# Building a Nanobody Interface on an IHF-like Helix-Two-Turn-Helix Domain

The target was an integration host factor-like helix-two-turn-helix domain-containing protein from Collinsella; the sequence shown may be one domain of it. The binder was a nanobody, a single antibody domain that usually grips its target through three variable loops, CDR1 to CDR3. Both chains are numbered sequentially from their first residue.

Target sequence: MMGNGRNGGPINNPVPKLTANQRREFLKCAKAARRRRSEMLDRVREGTLDLVDVFSMSDAGDVDVRRTRVFTLLRCVPGWGFARAQRLMRSLGISETRRVRGLGHNQRAAILEAVRRSA

Starting nanobody: QVQLVETGGGSVQAGDSLTLSCAASERISRLIYIGWYRQVPGKEREPVAALYPRIDYINYADSVEGRFTISRDNAKNTMYLRMSSLKPEDTAVYYCAAVGRRSRTTAETYWGQGTQVTVSS

Modelled complex:
């Protein structure tokens, strides 16, 4: 996550900002996390992971999966593009910014059923 | 039903190594997930290491990465956690957990009984 670029007020901020070394390490970790998530999503595009698998990974505590936006994930499902994914999420009242960790039980079930029917 | 049996826990000194085993009653290659959690009294269980056999993917908690190694022996149908450079903070009950499919739309989580690891400074 980007640091706040707005220094709107602190003439003397008593909390030190990250050092240059700490910033570099943060960016390296963020890049690695993005790569891992992209690899997981490729498995969904290929059909080697389905959404039951992904939700199970989230329940097991996988941070990369848990942070993934539901809209992004759904568009990786074979046969699911932007329009179909958007229609489903709108019909379920799920924001496009909703992350996997934030789905309720009923929302998961509805998504799984919709994907099952289109297969 | 997947049955999981942990062994290998014990008391060691900081800096020592210890290997935990988790024998599974079902083929590990068929599981969505098999891995390790740990729990300190009064705190929630936290994930330690995860193996996703179908995609050959391994993930570690930040606190153990570089020190712990998850592996498996398919012939023995057993998962291992080799813990090196142990710290007092690693003291916990360690649980093996697995997730298996029950249907095209359902999965179920199974837990072992837990094994105590104690690291003295």
């Amino acid at each position: 996550m980007m640091g706040n670029g707005r220094n709107g007020g602190p003439i003397n901020n008593p909390v030190p900002k990250l050092t240059a070394n700490q910033r570099r390490e943060f960016l390296k970790c963020a890049k690695a996390a993005r790569r891992r998530r992209s690899e997981m999503l490729d498995r969904v595009r290929e059909g080697t992971l389905d959404l039951v698998d992904v939700f199970s990974m989230s329940d097991a505590g996988d941070v990369d999966v848990r942070r993934t936006r539901v809209f992004t994930l759904l568009r990786c499902v074979p046969g699911w593009g932007f329009a179909r994914a958007q229609r489903l999420m709108r019909s379920l009242g799920i924001s496009e910014t909703r992350r996997v960790r934030g789905l309720g039980h009923n929302q998961r079930a509805a998504i799984l059923e919709a994907v099952r029917r289109s297969a | 039903q997947v049955q999981l049996v942990e062994t290998g826990g014990g008391s060691v000194q900081a800096g020592d190594s210890l290997t935990l085993s988790c024998a599974a009653s079902e083929r590990i290659s068929r599981l969505i997930y098999i891995g390790w959690y740990r729990q300190v009294p009064g705190k929630e269980r936290e994930p330690v290491a995860a193996l996703y056999p179908r995609i050959d993917y391994i993930n570690y908690a930040d606190s153990v990465e570089g020190r712990f190694t998850i592996s498996r022996d398919n012939a023995k149908n057993t998962m291992y956690l080799r813990m090196s450079s142990l710290k007092p903070e690693d003291t916990a009950v360690y649980y093996c957990a697995a997730v298996g499919r029950r249907s095209r739309t359902t999965a179920e989580t199974y837990w072992g009984q837990g094994t105590q690891v104690t690291v003295s400074s």

No change in binding was measured here; structures and outcomes alike were computed.

In the starting model, the nanobody sat over target helices and the loops joining them, a surface mixing acidic residues (D50, D53, D62) with hydrophobic ones (V52, M57, A60). From CDR1, binder I32 lay against target D53 and Y33 against A60. The framework residue Y37 touched A60 and hydrogen-bonded to its backbone. In CDR2, Y52 met M57, R54 formed a salt bridge with D53, I55 covered R43 and L49, and N59 hydrogen-bonded to D62. In CDR3, R101 formed salt bridges with D50 and D53 and lay against V52.

Each mutant below was built on the current lead, which changed only when a mutant was predicted to bind better.

## 1. Y33→M

This CDR1 substitution exchanged an aromatic side chain for a flexible, unbranched one, and it was predicted to be advantageous. Y33 had rested against target A60, whereas M33 only grazed it. The contacts therefore don't explain the gain, though a slimmer hydrophobic residue may simply have suited the small alanine. M33 was carried forward.

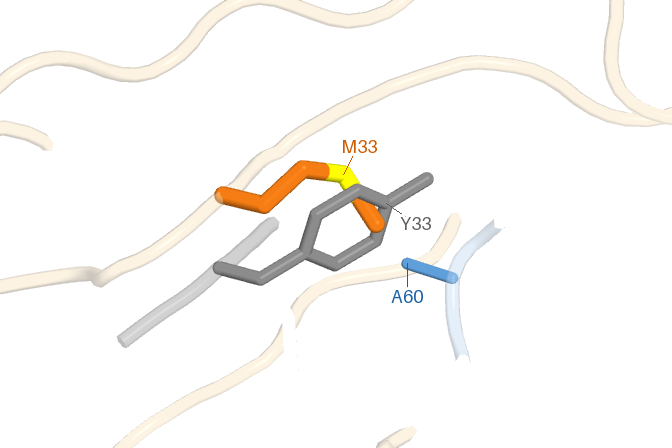
Y33→M beside target A60, with the old side chain in gray, the new one in orange and the target residue in blue. In every panel, a dashed line is a polar contact in that particular model; the description keeps to bonds found in a majority of the models.

## 2. R101→T

In CDR3, a long, positively charged side chain gave way to a short, neutral one. Predicted affinity fell sharply. R101 had held target D50 and D53 through salt bridges while lying along V52. With T101 the model settled on no trustworthy pose, so its contacts can't be read. Threonine has no charge to offer two aspartates, which probably contributed. The current lead stayed as it was.

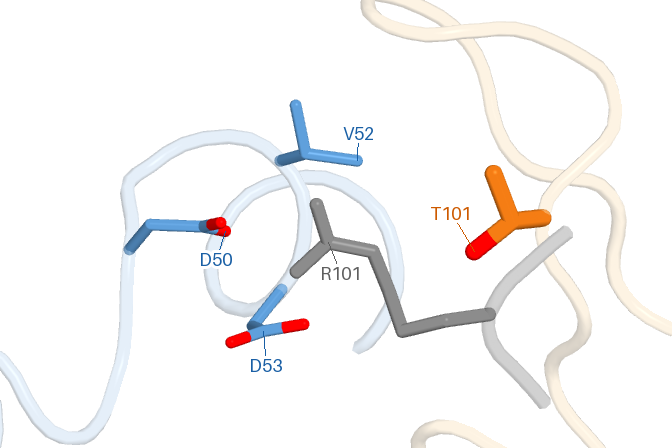
R101→T near target D50, V52 and D53.

## 3. T106→F

Further along CDR3, a small polar residue became a large aromatic one, and the mutant was a poorer predicted binder. T106 had made only marginal contact with target V52, and F106 did no more. The added bulk seems to have bought no new contact, but nothing in the interface shows where the loss arose. T106 was kept.

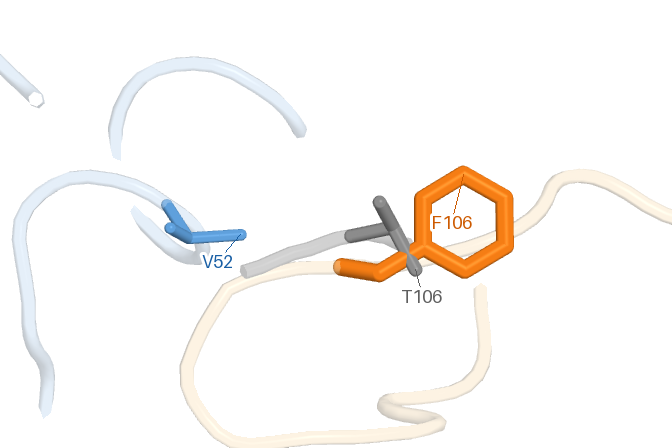
T106→F near target V52.

## 4. Y57→S

Here a bulky CDR2 aromatic was cut down to a small hydroxyl-bearing side chain. The substitution was predicted to strengthen binding. Y57 had leaned on target R36, M57 and D62 and hydrogen-bonded to D62 and D64; S57 kept only the hydrogen bond to D62. Elsewhere, binder I32 moved from D53 to S56 and M57, and M33 now rested firmly on A60, while Y37 lost its hydrogen bond and I55 its contact with R43. Removing bulk may have let CDR1 settle closer to the hydrophobic patch. S57 joined the current lead.

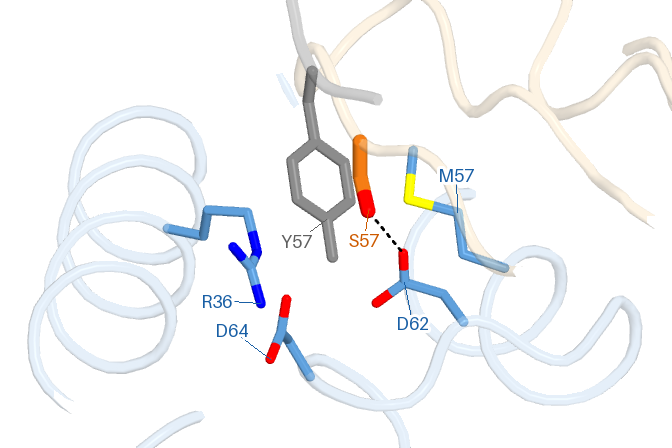
Y57→S near target R36, M57, D62 and D64.

## 5. M33→Y

With S57 in place, this substitution restored the original tyrosine in CDR1. By the model, the mutant was much less likely to bind. M33 had rested on target A60, but Y33 found no lasting contact, and the whole pose shifted. R54 lost a backbone hydrogen bond to R43, D56 its salt bridge with R43, and S57 its hydrogen bond to D62. The larger, more polar tyrosine probably fitted poorly against this spot. M33 stayed.

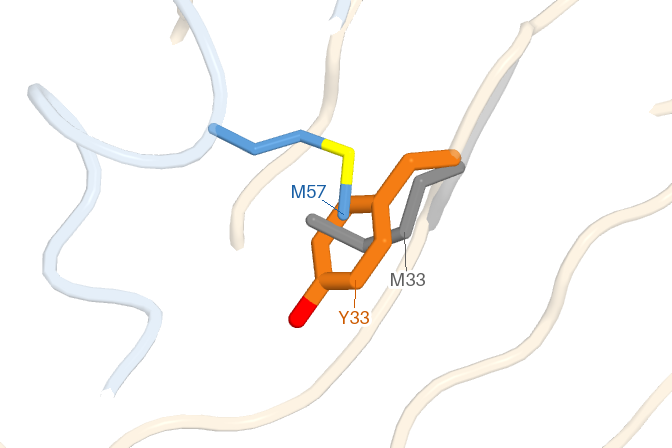
M33→Y near target M57, with the old binder laid onto the new pose.

## 6. Y52→F

This CDR2 substitution removed a single hydroxyl group and kept the aromatic ring. It was predicted to be strongly advantageous. Y52 had covered target M57, A60 and D62 and hydrogen-bonded to the backbones of A60 and D62. F52 covered the same three residues without those hydrogen bonds. Since the ring's contacts survived, one likely reason is that a purely hydrophobic side chain pays less to leave water. F52 entered the current lead.

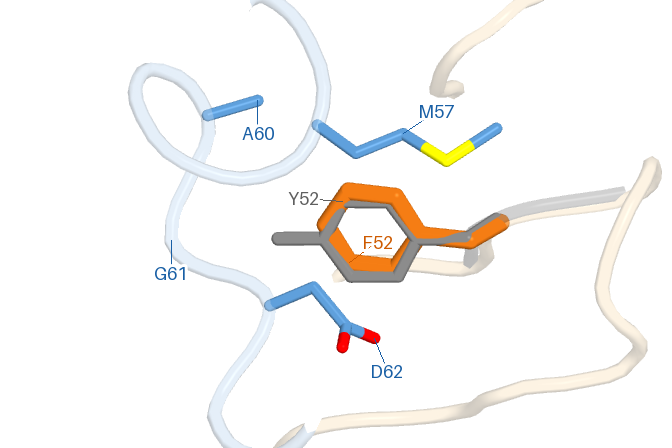
Y52→F near target M57, A60, G61 and D62.

## 7. M33→Y

The same CDR1 exchange was now made beside F52. Predicted affinity fell steeply. This time Y33 did rest on target A60, just as M33 had, and the only listed loss was the hydrogen bond from binder N59 to the backbone of V63. Touching A60 was evidently not enough; tyrosine's polar hydroxyl may be a poor match for this hydrophobic contact. M33 was retained.

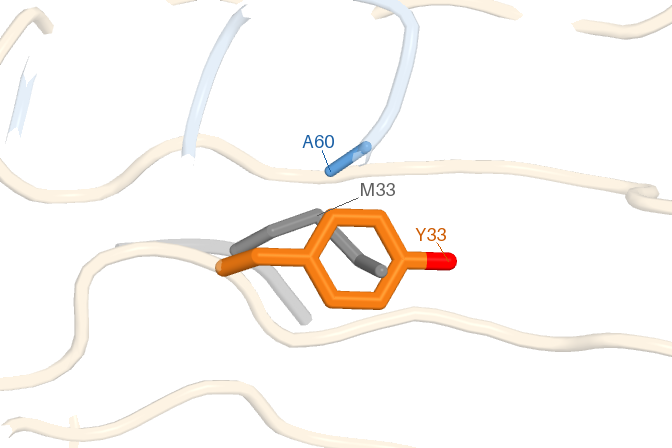
M33→Y beside target A60, in the background carrying F52.

## 8. S57→Y

This substitution put the bulky CDR2 tyrosine back, now alongside M33 and F52. It was predicted to be severely damaging. Y57 kept the hydrogen bond to target D62 and added contact with M57. Meanwhile, I32 lost S56 and M57, and M33 lost A60. New contacts appeared too: Y37 hydrogen-bonded to the backbone of D59, P47 met A60, and F52 met S56. The large ring may have displaced CDR1 from its hydrophobic contacts. S57 was kept.

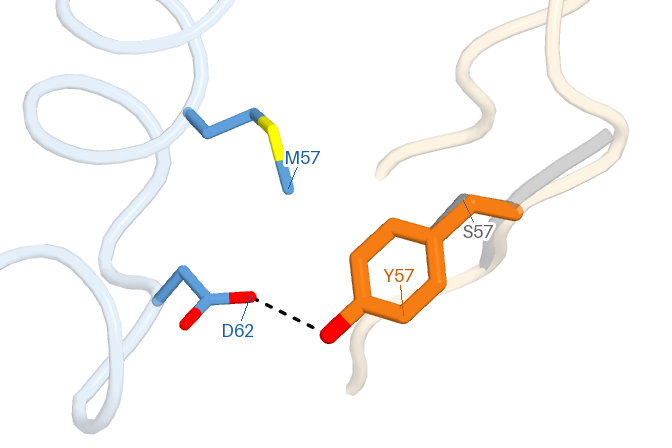
S57→Y near target M57 and D62, with the old binder laid onto the new pose.

## 9. G100→K

In CDR3, the smallest residue was replaced by a long, positively charged one, next door to R101. The mutant was predicted to bind less well. Neither G100 nor K100 made a lasting contact with the target, and binder N59 even gained a hydrogen bond to D62. The contacts give no reason for the loss. G100 remained.

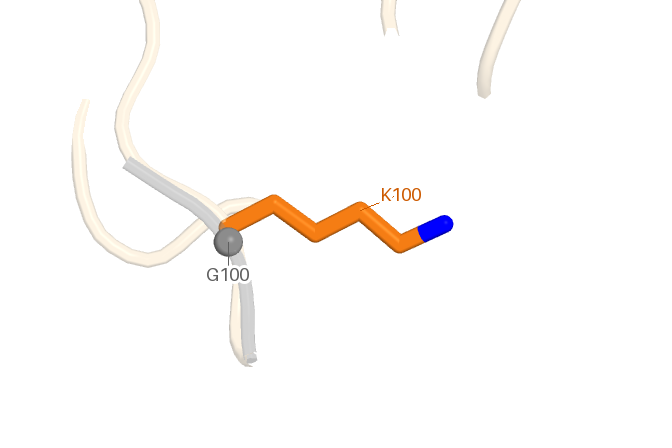
G100→K, where no target residue was close enough to be drawn.

## 10. R101→K

This substitution kept the positive charge at position 101 but changed the group carrying it. It was predicted to weaken binding. K101 still formed salt bridges with target D50 and D53 and lay against V52, with added contact along D53. On paper the interface looked intact. Arginine's broader charged group, which can form more hydrogen bonds than lysine's, may account for the difference. R101 stayed.

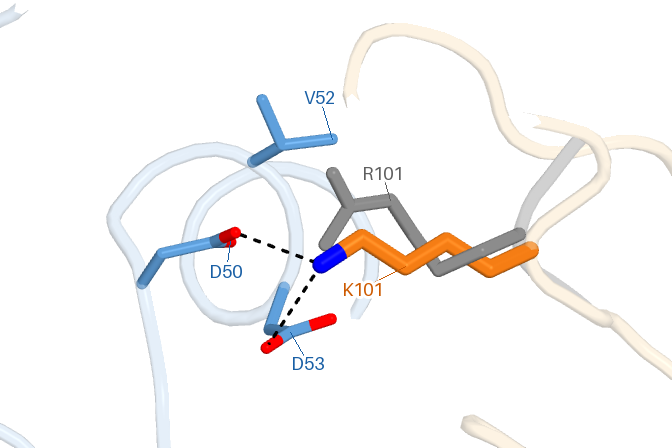
R101→K near target D50, V52 and D53.

## 11. R54→E

Here the charge of a CDR2 side chain was reversed from positive to negative. Binding was predicted to be much weaker. R54 had formed a salt bridge with target D53, hydrogen-bonded to the backbone of T48, lain on L49, and used its own backbone to hydrogen-bond to R43. E54 instead paired with R43 and touched L49, while the pose shifted and binder D56 lost its own salt bridge with R43. A negative charge near D53 was probably unfavorable. R54 was kept.

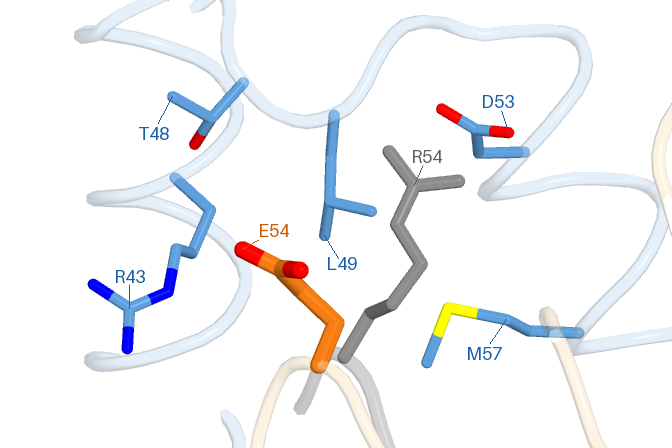
R54→E near target R43, T48, L49, D53 and M57.

## 12. I55→T

A hydrophobic CDR2 side chain became a smaller, partly polar one, and the model judged the mutant less likely to bind. Both I55 and T55 rested on target M40 and M57, and T55 added a hydrogen bond to D62. Against that, D56 lost its salt bridge with R43 and S57 its hydrogen bond to D62, while N59 switched from the backbone of V63 to that of G61, which F52 now also touched. Threonine probably offered the methionines less hydrophobic surface. I55 remained.

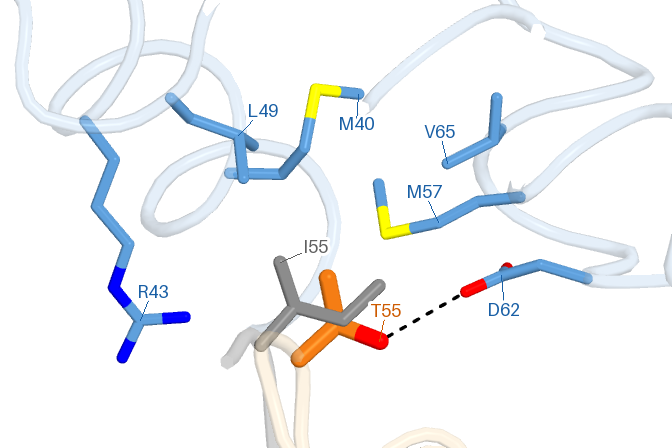
I55→T near target M40, R43, L49, M57, D62 and V65.

## 13. R54→P

This time the CDR2 arginine became a rigid, uncharged proline. The mutant was a poorer predicted binder. P54 kept the backbone hydrogen bond to target R43 and the contact with L49, and it added M57. Gone were the salt bridge with D53, the hydrogen bond to the backbone of T48, and D56's salt bridge with R43. The missing positive charge is a likely cause. R54 stayed.

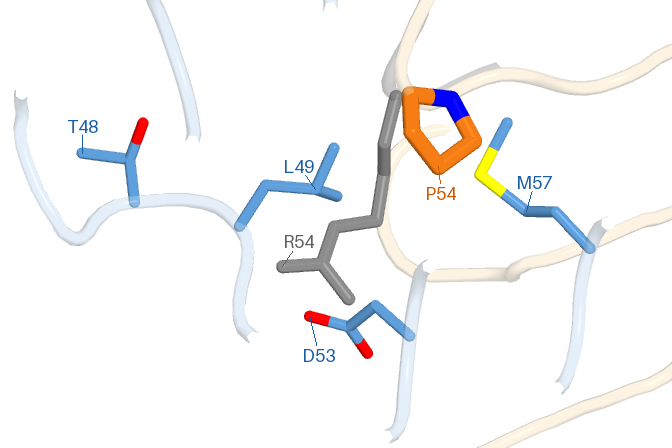
R54→P near target T48, L49, D53 and M57.

## 14. R54→Y

The same arginine was then exchanged for a large, neutral aromatic. Again, predicted affinity fell. Y54 kept the backbone hydrogen bond to target R43, touched L49 and lay against D53, but it could not form a salt bridge there. D56 also lost its pairing with R43. Size alone, it seems, did not replace charge beside this aspartate. R54 was retained.

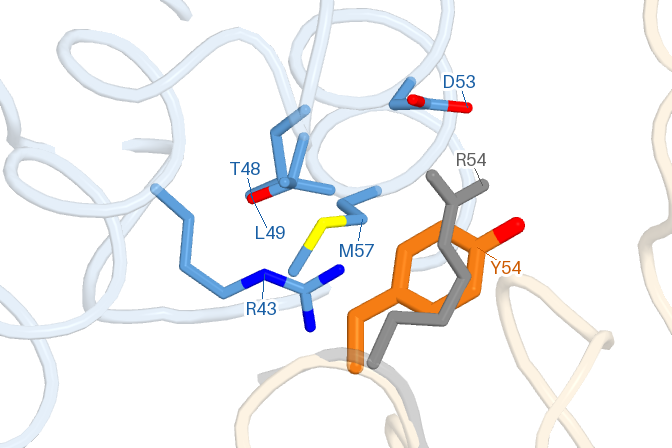
R54→Y near target R43, T48, L49, D53 and M57.

## 15. R104→N

In CDR3, a long, charged residue became a short, neutral one. The substitution was predicted to be tolerated, with little change either way. R104 and N104 alike only skimmed target D50 and V52, so little depended on this side chain, even though N59 lost its hydrogen bond to the backbone of V63. With no clear gain, R104 stayed.

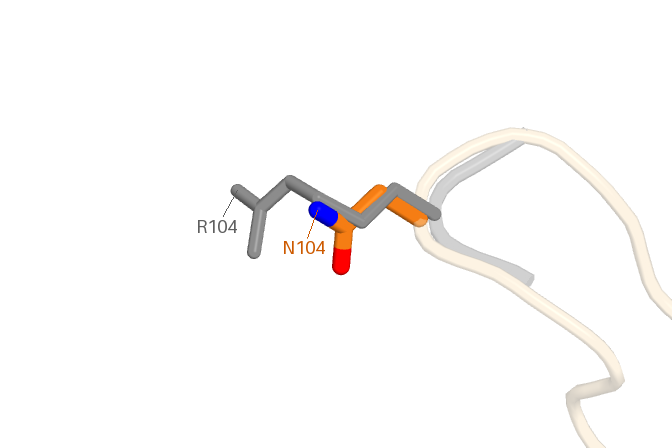
R104→N, where no target residue was close enough to be drawn.

## 16. R101→N

Position 101 now received a short side chain, polar but uncharged. Binding was predicted to weaken greatly. N101 kept one hydrogen bond to target D53 but lost both salt bridges and the contact with V52. I32 gained contact with D53, which did not make up the difference. A lone polar contact was probably a weak substitute for arginine's charge and reach. R101 was kept.

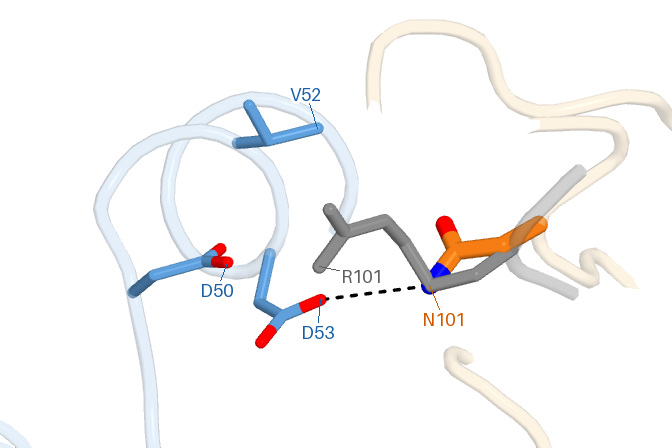
R101→N near target D50, V52 and D53.

## 17. V99→I

This CDR3 substitution added one carbon to a hydrophobic side chain. Predicted binding was essentially unchanged. Both V99 and I99 only brushed target S56 and A60, while N59 moved its hydrogen bond from the backbone of V63 to that of G61. So small an increase in size at a marginal contact would be expected to matter little. V99 remained.

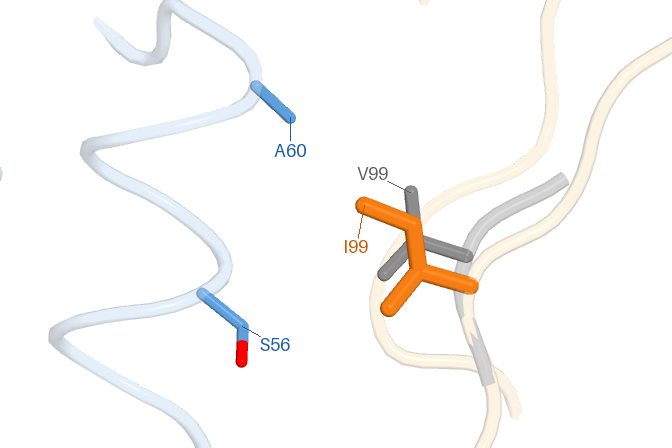
V99→I near target S56 and A60.

## 18. I32→K

In CDR1, a hydrophobic side chain was replaced by a long, positively charged one. The mutant was a far poorer predicted binder. I32 had rested on target S56 and M57. K32 formed a salt bridge with D53 and a hydrogen bond to the backbone of T48, but the nanobody adopted a different pose. Swapping hydrophobic contact for charge probably cost more here than the new salt bridge returned. I32 stayed.

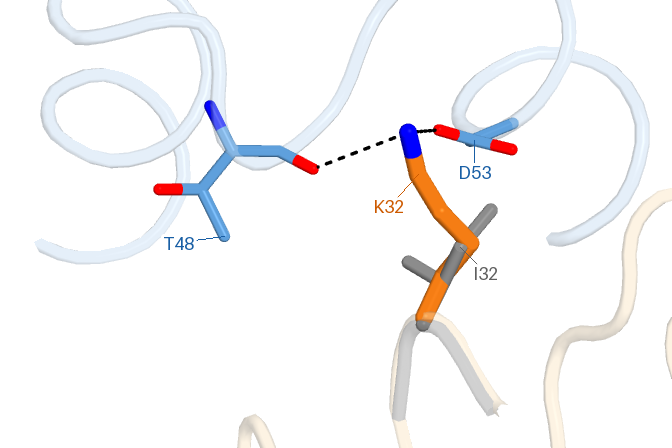
I32→K near target T48 and D53, with the old binder laid onto the new pose.

## The best design and what this target wants

The best design carried Y33→M, Y52→F and Y57→S, and its predicted binding was far better than that of the starting nanobody.

Final nanobody: QVQLVETGGGSVQAGDSLTLSCAASERISRLIMIGWYRQVPGKEREPVAALFPRIDSINYADSVEGRFTISRDNAKNTMYLRMSSLKPEDTAVYYCAAVGRRSRTTAETYWGQGTQVTVSS

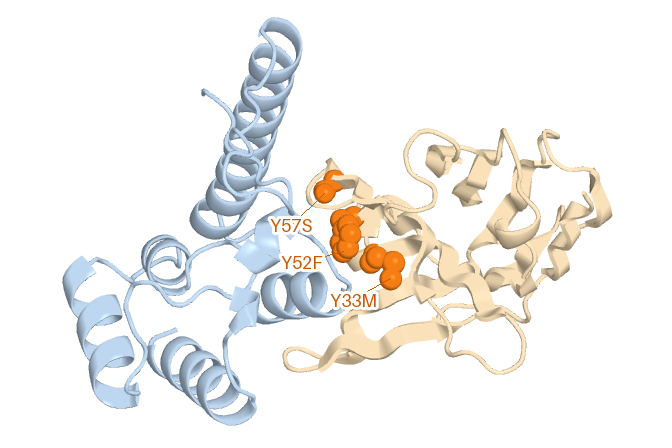
The whole final complex, with the target in pale blue, the binder in pale orange and the side chains that differ from the start as orange spheres.

The predictions favored a hydrophobic center flanked by positive charge. Around target M57 and A60, they favored isoleucine at 32, methionine at 33 and phenylalanine at 52, with isoleucine at 55 reaching M40 and M57. Tyrosine at 33 fared worse in every background tried, even when it touched A60. At 57, small serine was preferred to tyrosine, although both could hydrogen-bond to D62.

Beside the acidic residues D50 and D53, arginine was favored at 54 and 101. At 101, lysine lost less than threonine or asparagine, so charge appeared to matter without being the whole story. At 54, reversing the charge was worse than removing it. D56, never varied itself, paired with target R43 in the best design.

The predictions advised against bulk at 57, charge at 32 and the loss of either arginine. They also disfavored phenylalanine at 106 and lysine at 100, for reasons the contacts left unclear. Positions 99 and 104 tolerated the single substitution tried at each. Above all, counting contacts was not enough: Y52→F lost hydrogen bonds yet was predicted to gain, while R101→K kept its salt bridges and was predicted to lose.